# Side-chain changes in a minibinder against a Campylobacterales DUF493 protein

The site on this DUF493 domain-containing protein from Campylobacterales poses a mixed chemical problem. Its strands expose aliphatic and aromatic side chains beside a lysine-rich loop, so a binder has to cover nonpolar surface while accommodating positive charge.

Target sequence: MVDLNKEKLKLDYPCSWVYKIVILQDDNAKKIVKDVLGGRTHTLKASKTSKKGKFASFNIDLIVHNDEDRTYLYEILGKHSQIKMVL

Starting binder, 91 residues: MSREEQLDKVIKEFAKKVHEYGYPINSDKAKKKLRKILKDFVKRLRKIEGMEKHDKKIKEFEKNFNLYISGKKSRDEMENDYFEFVDDIED

This is the structural model for those sequences.
């Protein structure tokens, strides 16, 4: 659906951006993130474990360069089979 | 499509729409769009077999997301609310 009247905030690039990913508790977040991002500089920080203990979330902080870069990162993180979702 | 696949699709599509439209919330039009995104999400969830047992959790998430829309919860708090909601409804 085309967004109408362009209410999205424009970011001042380059800027810091945080993606939150959700994975199974037992999976290796560092390996998963390296598989997706390769040598791209970032920090990876554990965030929360779900109350039932099945899932864990991690914050990925990195510099994004433009809208296309930010959107592409969201897409490739979301396509990885071990990433349940990206927020 | 299996029930698990339907739920997974609905969960991921909501997250993507919120990522595209949900921060920062800086206008009444943005708030209105997010309320429509939330309403559609709840409607789609309720169409999935077995979701009726989670009605209380769906209502609680709606309340919490509306607090985010109104600026009473941060983006990180909303993301944590959604993370826990998804974990709750996938049992």
């Amino acid at each position: 659906m085309v967004d109408l009247n362009k209410e999205k905030l424009k970011l001042d690039y380059p800027c810091s951006w945080v993606y939150k990913i959700v994975i199974l508790q037992d999976d290796n977040a560092k390996k998963i993130v390296k598989d997706v991002l390769g040598g791209r500089t970032h920090t990876l920080k554990a965030s929360k474990t779900s109350k039932k203990g099945k899932f864990a979330s991690f914050n990925i902080d990195l510099i994004v360069h433009n809208d296309e870069d930010r959107t592409y990162l969201y897409e490739i993180l979301g396509k990885h089979s071990q990433i349940k979702m990206v927020l | 499509m299996s029930r698990e696949e339907q739920l997974d699709k609905v969960i991921k599509e909501f997250a993507k729409k919120v990522h595209e439209y949900g921060y920062p919330i800086n206008s009444d039009k943005a708030k209105k769009k997010l309320r429509k995104i939330l309403k559609d999400f709840v409607k789609r969830l309720r169409k999935i077999e077995g979701m009726e047992k989670h009605d209380k959790k769906i209502k609680e998430f709606e309340k919490n997301f509306n607090l985010y829309i109104s600026g009473k919860k941060s983006r990180d708090e909303m993301e944590n609310d959604y993370f826990e909601f998804v974990d709750d409804i996938e049992d």

All structures and binding outcomes here come from modeling, and none has been tested experimentally.

The binder initially sets helix 1 and the following loop near the target's Trp17 and Tyr74, while helix 4 runs across the strands to the target loop around Ser50. Each mutant is built on and compared with the working design, the best binder up to that point. Target residues are labeled as such, and all others belong to the binder.

## 1. Glu20→Arg and Lys29→Phe

Glu20→Arg with Lys29→Phe is predicted to weaken binding. The original residues only graze target Lys8 and Asn5, respectively, and neither replacement finds a lasting partner. His19 also loses its packing against target Trp17 and Tyr19, which may be the more important cost. The starting binder remains the working design.

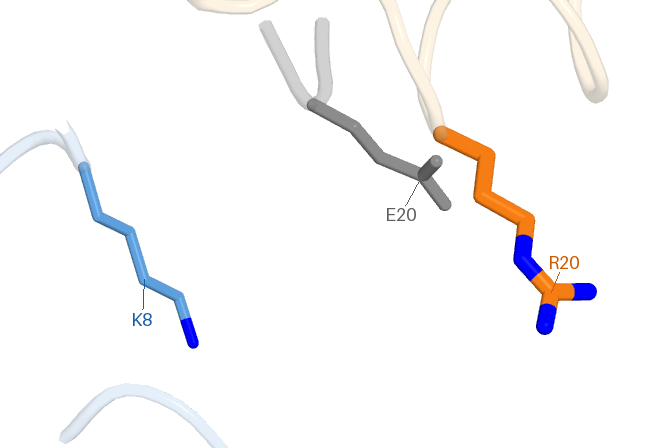
Glu20→Arg near target Lys8, with the old side chain in gray, the new one in orange and target residues in blue. Dashes in these pictures mark polar contacts in a single prediction; some don't hold up in repeat predictions, and the text doesn't count them.

## 2. Glu20→Asp and Asp87→Glu

The modeled complex suggests that Glu20→Asp with Asp87→Glu leaves binding about the same. Asp20 makes no stable contact. In helix 4, the longer Glu87 gives up packing on target Phe55 but hydrogen-bonds to target Ser50 and the backbone of target Lys51 and Lys52. The exchange appears to be even, and neither mutation is kept.

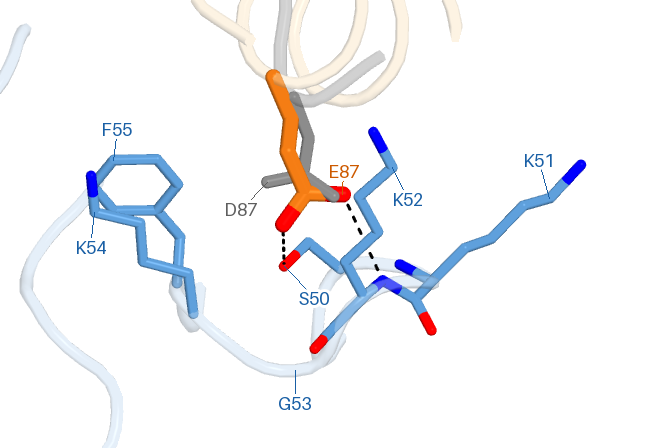
Asp87→Glu beside the target segment from Ser50 to Phe55.

## 3. Tyr82→Leu

For the binder carrying Tyr82→Leu, predicted association is on par with the working design. Tyrosine at this helix 4 position rests on target Leu87, and leucine reaches both that residue and target Met85. An aliphatic group apparently serves as well as a ring on this nonpolar patch. Tyr82 stays.

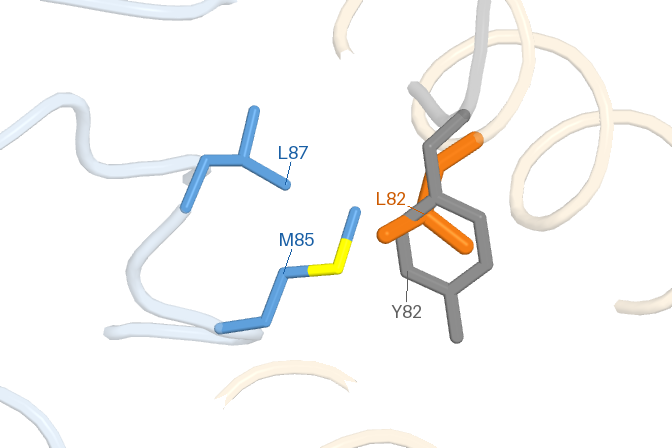
Tyr82→Leu with target Met85 and Leu87.

## 4. Glu84→Trp, Asp87→Gly and Glu90→Leu

Glu84→Trp, Asp87→Gly and Glu90→Leu together render the binder neither more nor less potent in the prediction. Trp84 lies against target Lys48 instead of Ser50 and Lys51, Gly87 disengages, and Leu90 cannot keep the salt bridge to target Lys84. New helix 1 packing on target Met85 and Leu87 may compensate. The set is not retained.

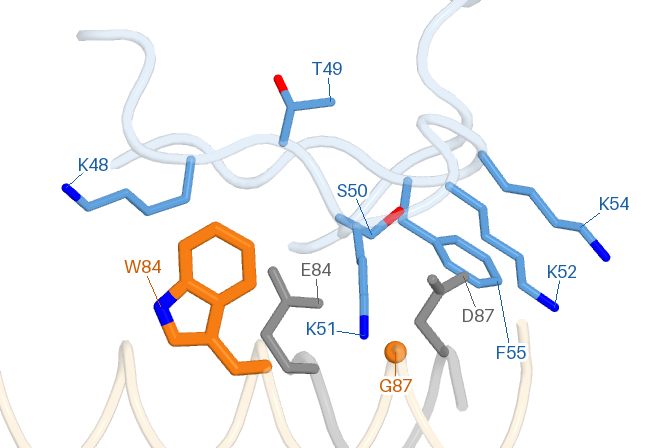
Glu84→Trp and Asp87→Gly near target Lys48, Ser50, Lys51 and Phe55.

## 5. Asp87→Thr

Asp87→Thr strengthens predicted binding. Threonine packs against target Ser50 and Phe55 just as aspartate does, so the local contacts do not explain the gain. It may arise in helix 1, where Ile11 and Lys12 now meet target Met85 and Lys12 hydrogen-bonds to the backbone of target Lys84. This mutant becomes the working design.

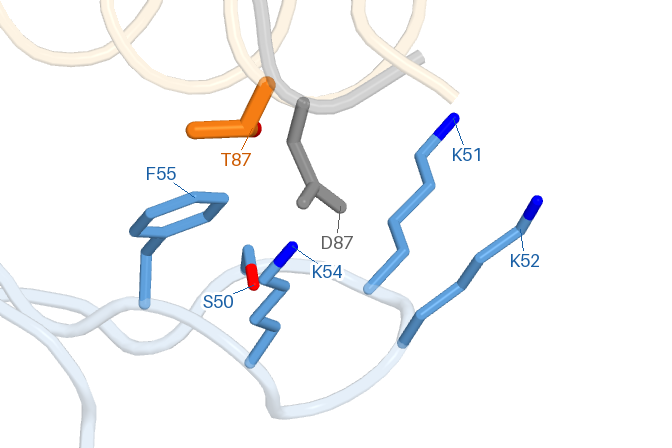
Asp87→Thr with target Ser50, Lys52 and Phe55.

## 6. Lys16→Gly, Arg75→Ile and Phe83→Gln

Modeling suggests that Lys16→Gly, Arg75→Ile and Phe83→Gln loosen binding greatly. Gly16 in helix 1 largely loses hold of target Tyr74, and Ile75 in helix 4 lacks arginine's contacts with target Trp17 and the Val18 backbone. Gln83 hydrogen-bonds to target Ser57 and still touches target Val22, but abandons most of the broad surface that phenylalanine covers. The binder shifts position. With several anchors altered at once, no single mutation can be blamed, and all are discarded.

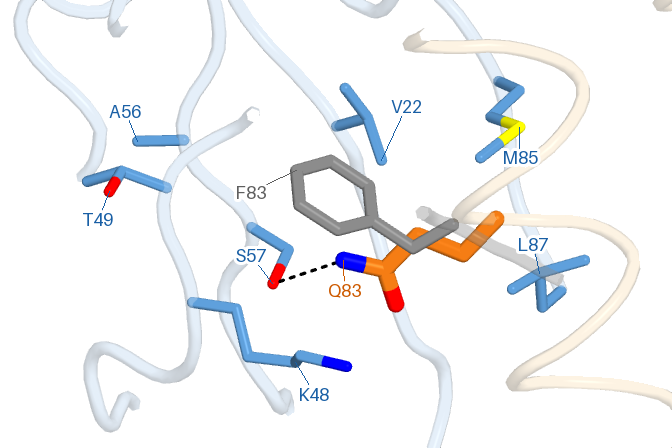
Phe83→Gln among target Val22, Lys48, Ser57 and Met85.

## 7. Ala15→Gly

With Ala15→Gly, computed association is strongly disfavored relative to the working design. The alanine methyl in helix 1 packs on target Leu87. Glycine loses this contact, though its backbone hydrogen-bonds to target Tyr74, and neighboring Lys12 and His19 lose hydrogen bonds to the target. The methyl probably helps seat the helix, and glycine's flexibility may add to the penalty. Ala15 is preserved.

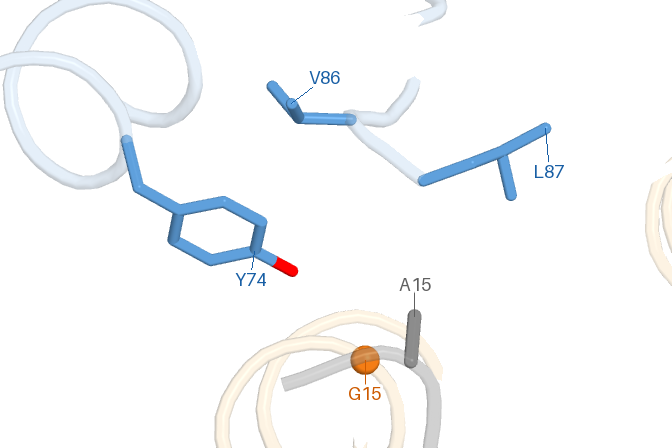
Ala15→Gly near target Tyr74, Val86 and Leu87.

## 8. Lys16→Trp, Val86→Asp and Glu90→Val

Lys16→Trp, Val86→Asp and Glu90→Val make the binder about equally potent in the model. Trp16 preserves both the packing and the backbone hydrogen bond to target Tyr74, and Asp86 still touches target Met85. Val90 forfeits the salt bridge to target Lys84, perhaps offset by new ones from Glu20 to target Lys8 and Arg70. The working design is unchanged.

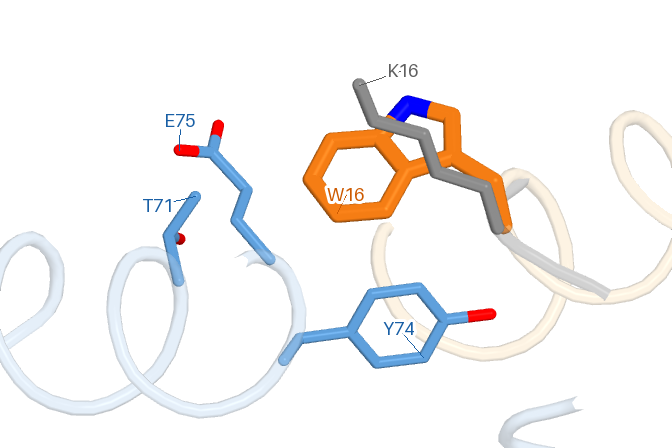
Lys16→Trp beside target Thr71, Tyr74 and Glu75.

## 9. Phe83→Ile and Glu84→Asp

Phe83→Ile with Glu84→Asp is expected to strengthen binding. Ile83 leaves the surface around target Ser50 and Phe55 and packs on target Val22, Met85 and Leu87, an aliphatic cluster that plausibly suits its branched side chain. Asp84 hydrogen-bonds to the backbone of target Lys51, where Glu84 has no persistent contact in the working design. His19 also gains contact with target Leu87. The two contributions cannot be separated, and both mutations are carried forward.

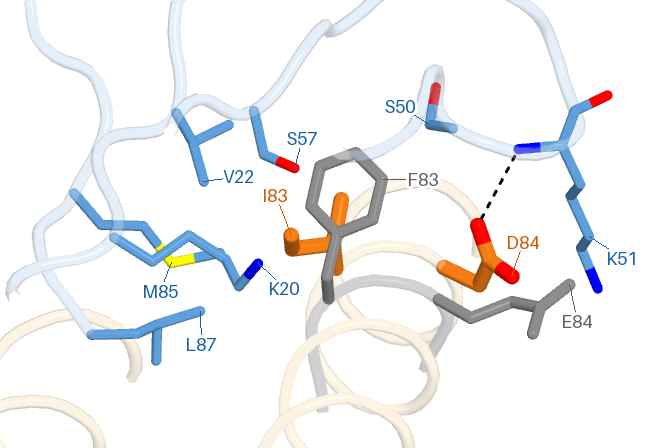
Phe83→Ile and Glu84→Asp with target Val22, Lys51, Met85 and Leu87.

## 10. Glu20→Gly, Asp76→Glu and Thr87→Asp

The modeled complex suggests that Glu20→Gly, Asp76→Glu and Thr87→Asp tighten binding. Position 20 stays marginal, and Glu76 gives up aspartate's salt bridge to target Lys20. Where Thr87 only packs on target Lys52, Asp87 hydrogen-bonds to target Ser50 and the backbone of target Lys52, Gly53 and Lys54. The binder also shifts, bringing Ala15 onto target Met85 and Leu87.

A carboxylate suits a loop that offers backbone amides and positive charge. However, the starting binder has the same aspartate without this network, so any benefit probably depends on the surrounding changes. All three mutations enter the working design.

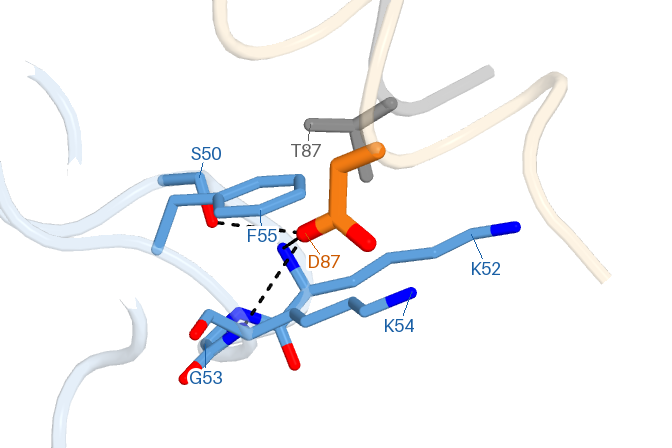
Thr87→Asp against target Ser50, Lys52, Gly53, Lys54 and Phe55.

## 11. Asp84→Asn

For the binder carrying Asp84→Asn, predicted association matches that of the working design. The neutral amide keeps the packing and backbone hydrogen bond with target Lys51, suggesting that this contact does not need a negative charge. Asp84 remains.

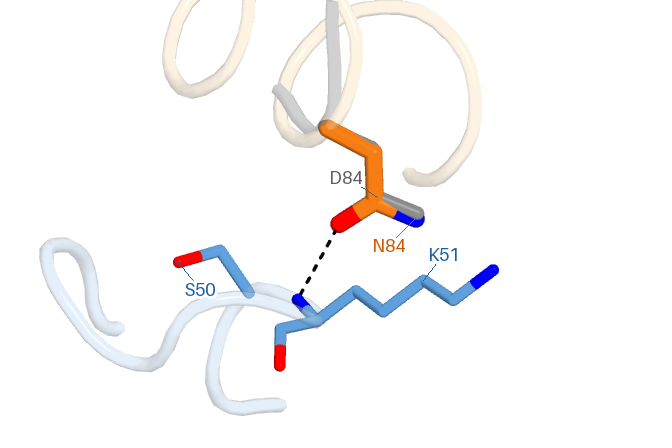
Asp84→Asn beside target Ser50 and Lys51.

## 12. Ala15→Trp, His19→Trp and Tyr82→Met

Ala15→Trp, His19→Trp and Tyr82→Met render the binder far less potent in the prediction. Trp15 keeps target Leu87 but loses Met85, while Met82 does the reverse. Trp19 still packs on target Trp17 and Tyr74, yet lacks histidine's hydrogen bonds to target Trp17 and the Leu87 backbone. Lys16 also releases target Tyr74. Two bulky indoles may crowd this close-fitting region, although neither is tested alone. The mutant is dropped.

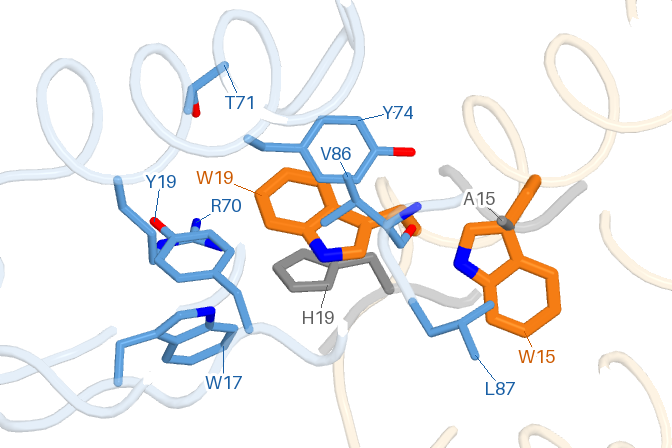
His19→Trp and Ala15→Trp among target Trp17, Tyr19, Tyr74 and Leu87.

## 13. Lys12→Asp, Lys16→Tyr and Glu90→Asn

Lys12→Asp, Lys16→Tyr and Glu90→Asn sharply weaken predicted binding. Tyr16 maintains the contacts with target Tyr74, but Asp12 loses lysine's packing on target Lys84, and Asn90 loses the salt bridges to target Lys54 and Lys84. The binder moves, and Ala15 leaves target Met85 and Leu87. Displacement of helix 1 is a plausible cause, and none of the mutations is kept.

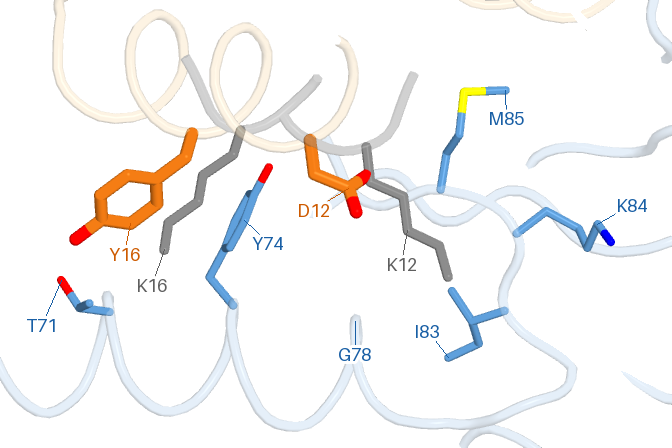
Lys16→Tyr and Lys12→Asp near target Tyr74, Lys84 and Met85.

## 14. Glu90→Leu

Modeling suggests that Glu90→Leu alone does not appreciably change binding. Near the binder's C-terminus, leucine exchanges the salt bridges to target Lys54 and Lys84 for packing on target Phe55. Those ion pairs thus appear replaceable, perhaps because water competes for them. Glu90 stays in place.

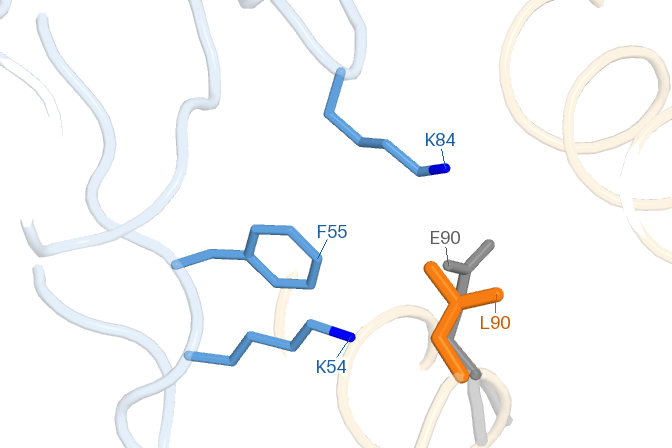
Glu90→Leu with target Lys54, Phe55 and Lys84.

## 15. Tyr82→Asn and Glu90→Ser

With Tyr82→Asn and Glu90→Ser, computed association is disfavored. Asn82 touches target Leu87 but no longer Met85. Ser90 replaces the salt bridges with a backbone hydrogen bond to target Lys54 and packing on target Phe55. The binder shifts, and Ala15 again loses its packing. Because position 90 tolerates other substitutions, the small polar residue at 82 is the likelier cause. The pair is not adopted.

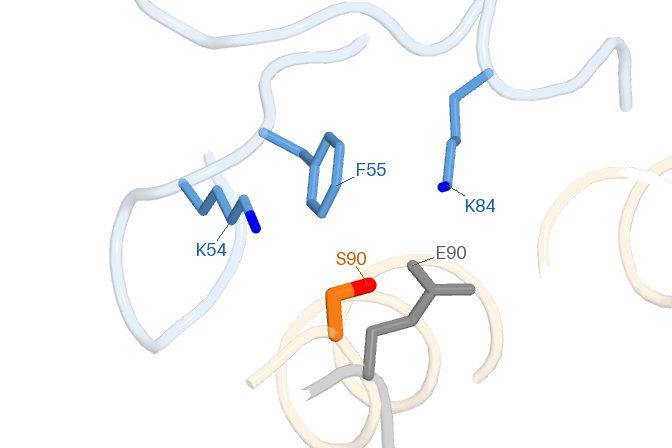
Glu90→Ser with target Lys54, Phe55 and Lys84.

## 16. Tyr21→Pro and Ile25→Pro

Tyr21→Pro with Ile25→Pro leaves the binder's modeled potency about level. Both lie in the loop after helix 1. Position 21 trades packing on target Leu4 for target Trp17, while position 25 has no lasting contact either way. The loop seems to accommodate proline's restricted backbone, but the working design stands.

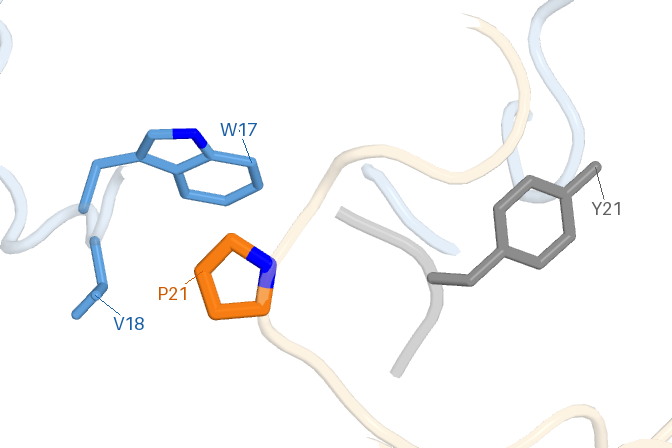
Tyr21→Pro near target Trp17 and Val18, with the old binder superimposed on the new pose.

## 17. Ala30→Leu

Ala30→Leu leaves predicted binding essentially unchanged. Alanine in helix 2 only brushes target Asn5, and the larger leucine finds no steady partner. Nearby Lys29 loses its salt bridge to target Glu7 at no evident cost, suggesting that this edge contributes little. Ala30 is retained.

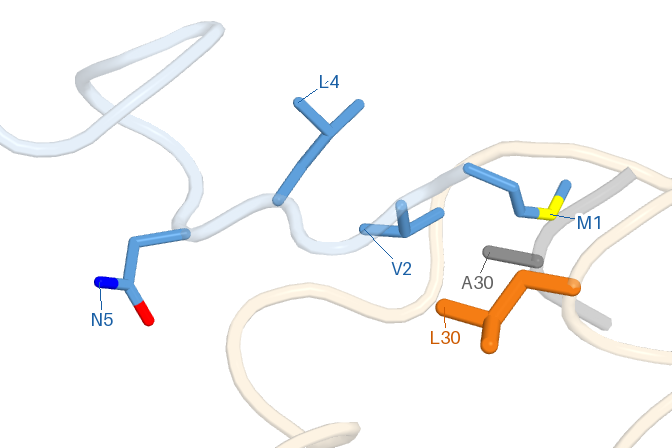
Ala30→Leu near target Met1, Val2, Leu4 and Asn5.

## 18. Ile25→Leu, Ala30→Asn and Tyr82→Pro

The modeled complex suggests that Ile25→Leu, Ala30→Asn and Tyr82→Pro loosen binding substantially. Leu25 gains packing on target Leu9, Asn30 makes no stable contact, and Pro82 keeps target Leu87 but loses Met85. The binder shifts, and His19 loses its hydrogen bond to target Trp17. Proline cannot donate a backbone hydrogen bond, so distortion of helix 4 is a reasonable, though unproven, explanation. The set is discarded.

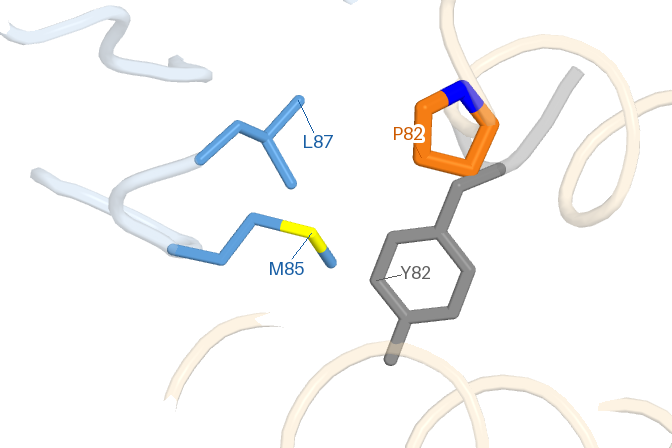
Tyr82→Pro with target Met85 and Leu87.

## 19. Ile25→Thr, Lys29→Gln and Ala30→Leu

For the binder carrying Ile25→Thr, Lys29→Gln and Ala30→Leu, predicted association is comparable to the working design. None of the new residues holds a contact, and Gln29 removes the salt bridge to target Glu7. This again points to a peripheral role for the region, and the mutations are not kept.

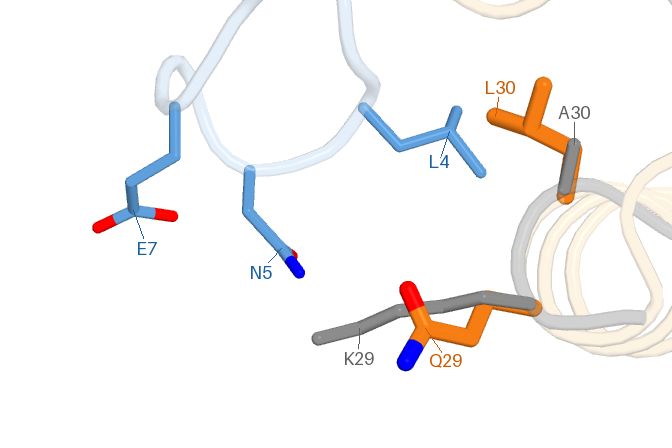
Lys29→Gln and Ala30→Leu near target Leu4, Asn5 and Glu7.

## The resulting design and what the target favors

The best design overall is mutant 10: MSREEQLDKVIKEFAKKVHGYGYPINSDKAKKKLRKILKDFVKRLRKIEGMEKHDKKIKEFEKNFNLYISGKKSREEMENDYIDFVDDIED

Its interface is modeled with confidence, and its predicted binding is far better than that of the starting binder. The net mutations are Glu20→Gly, Asp76→Glu, Phe83→Ile and Glu84→Asp, with position 87 returning to aspartate by way of threonine.

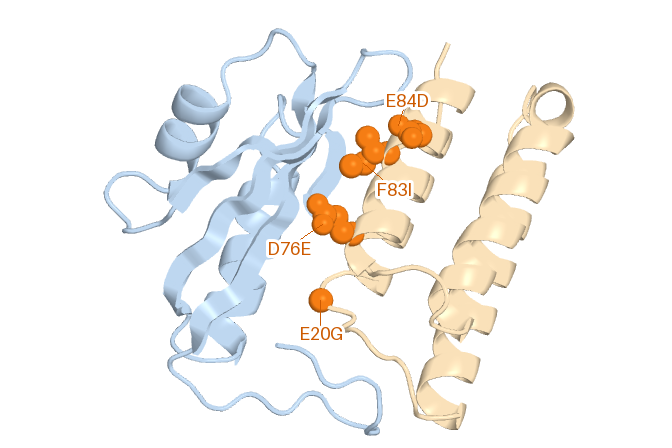
The final complex, with the target in pale blue, the binder in pale orange and side chains that differ from the start as orange spheres.

The predictions favor nonpolar coverage of target Val22, Met85 and Leu87. On the binder, this means a small alanine at 15, a branched hydrophobic residue at 83, and a sizable, largely nonpolar side chain at 82, such as tyrosine or leucine. Alongside these, His19 combines ring packing with hydrogen bonds to target Trp17 and the Leu87 backbone, while Lys12 and Lys16 rest on target Lys84 and Tyr74.

At the target's lysine-rich loop, the final pose favors short hydrogen-bonding side chains: aspartate or asparagine at binder position 84, and aspartate at 87. The salt bridges from binder positions 29 and 90 appear dispensable, and positions 21, 25 and 30 accept some variation.

The clearest change to avoid is glycine at binder position 15. On the less certain evidence of combined mutations, the predictions also disfavor tryptophans at 15 and 19, aspartate at 12, glycine at 16, asparagine or proline at 82, and glutamine at 83.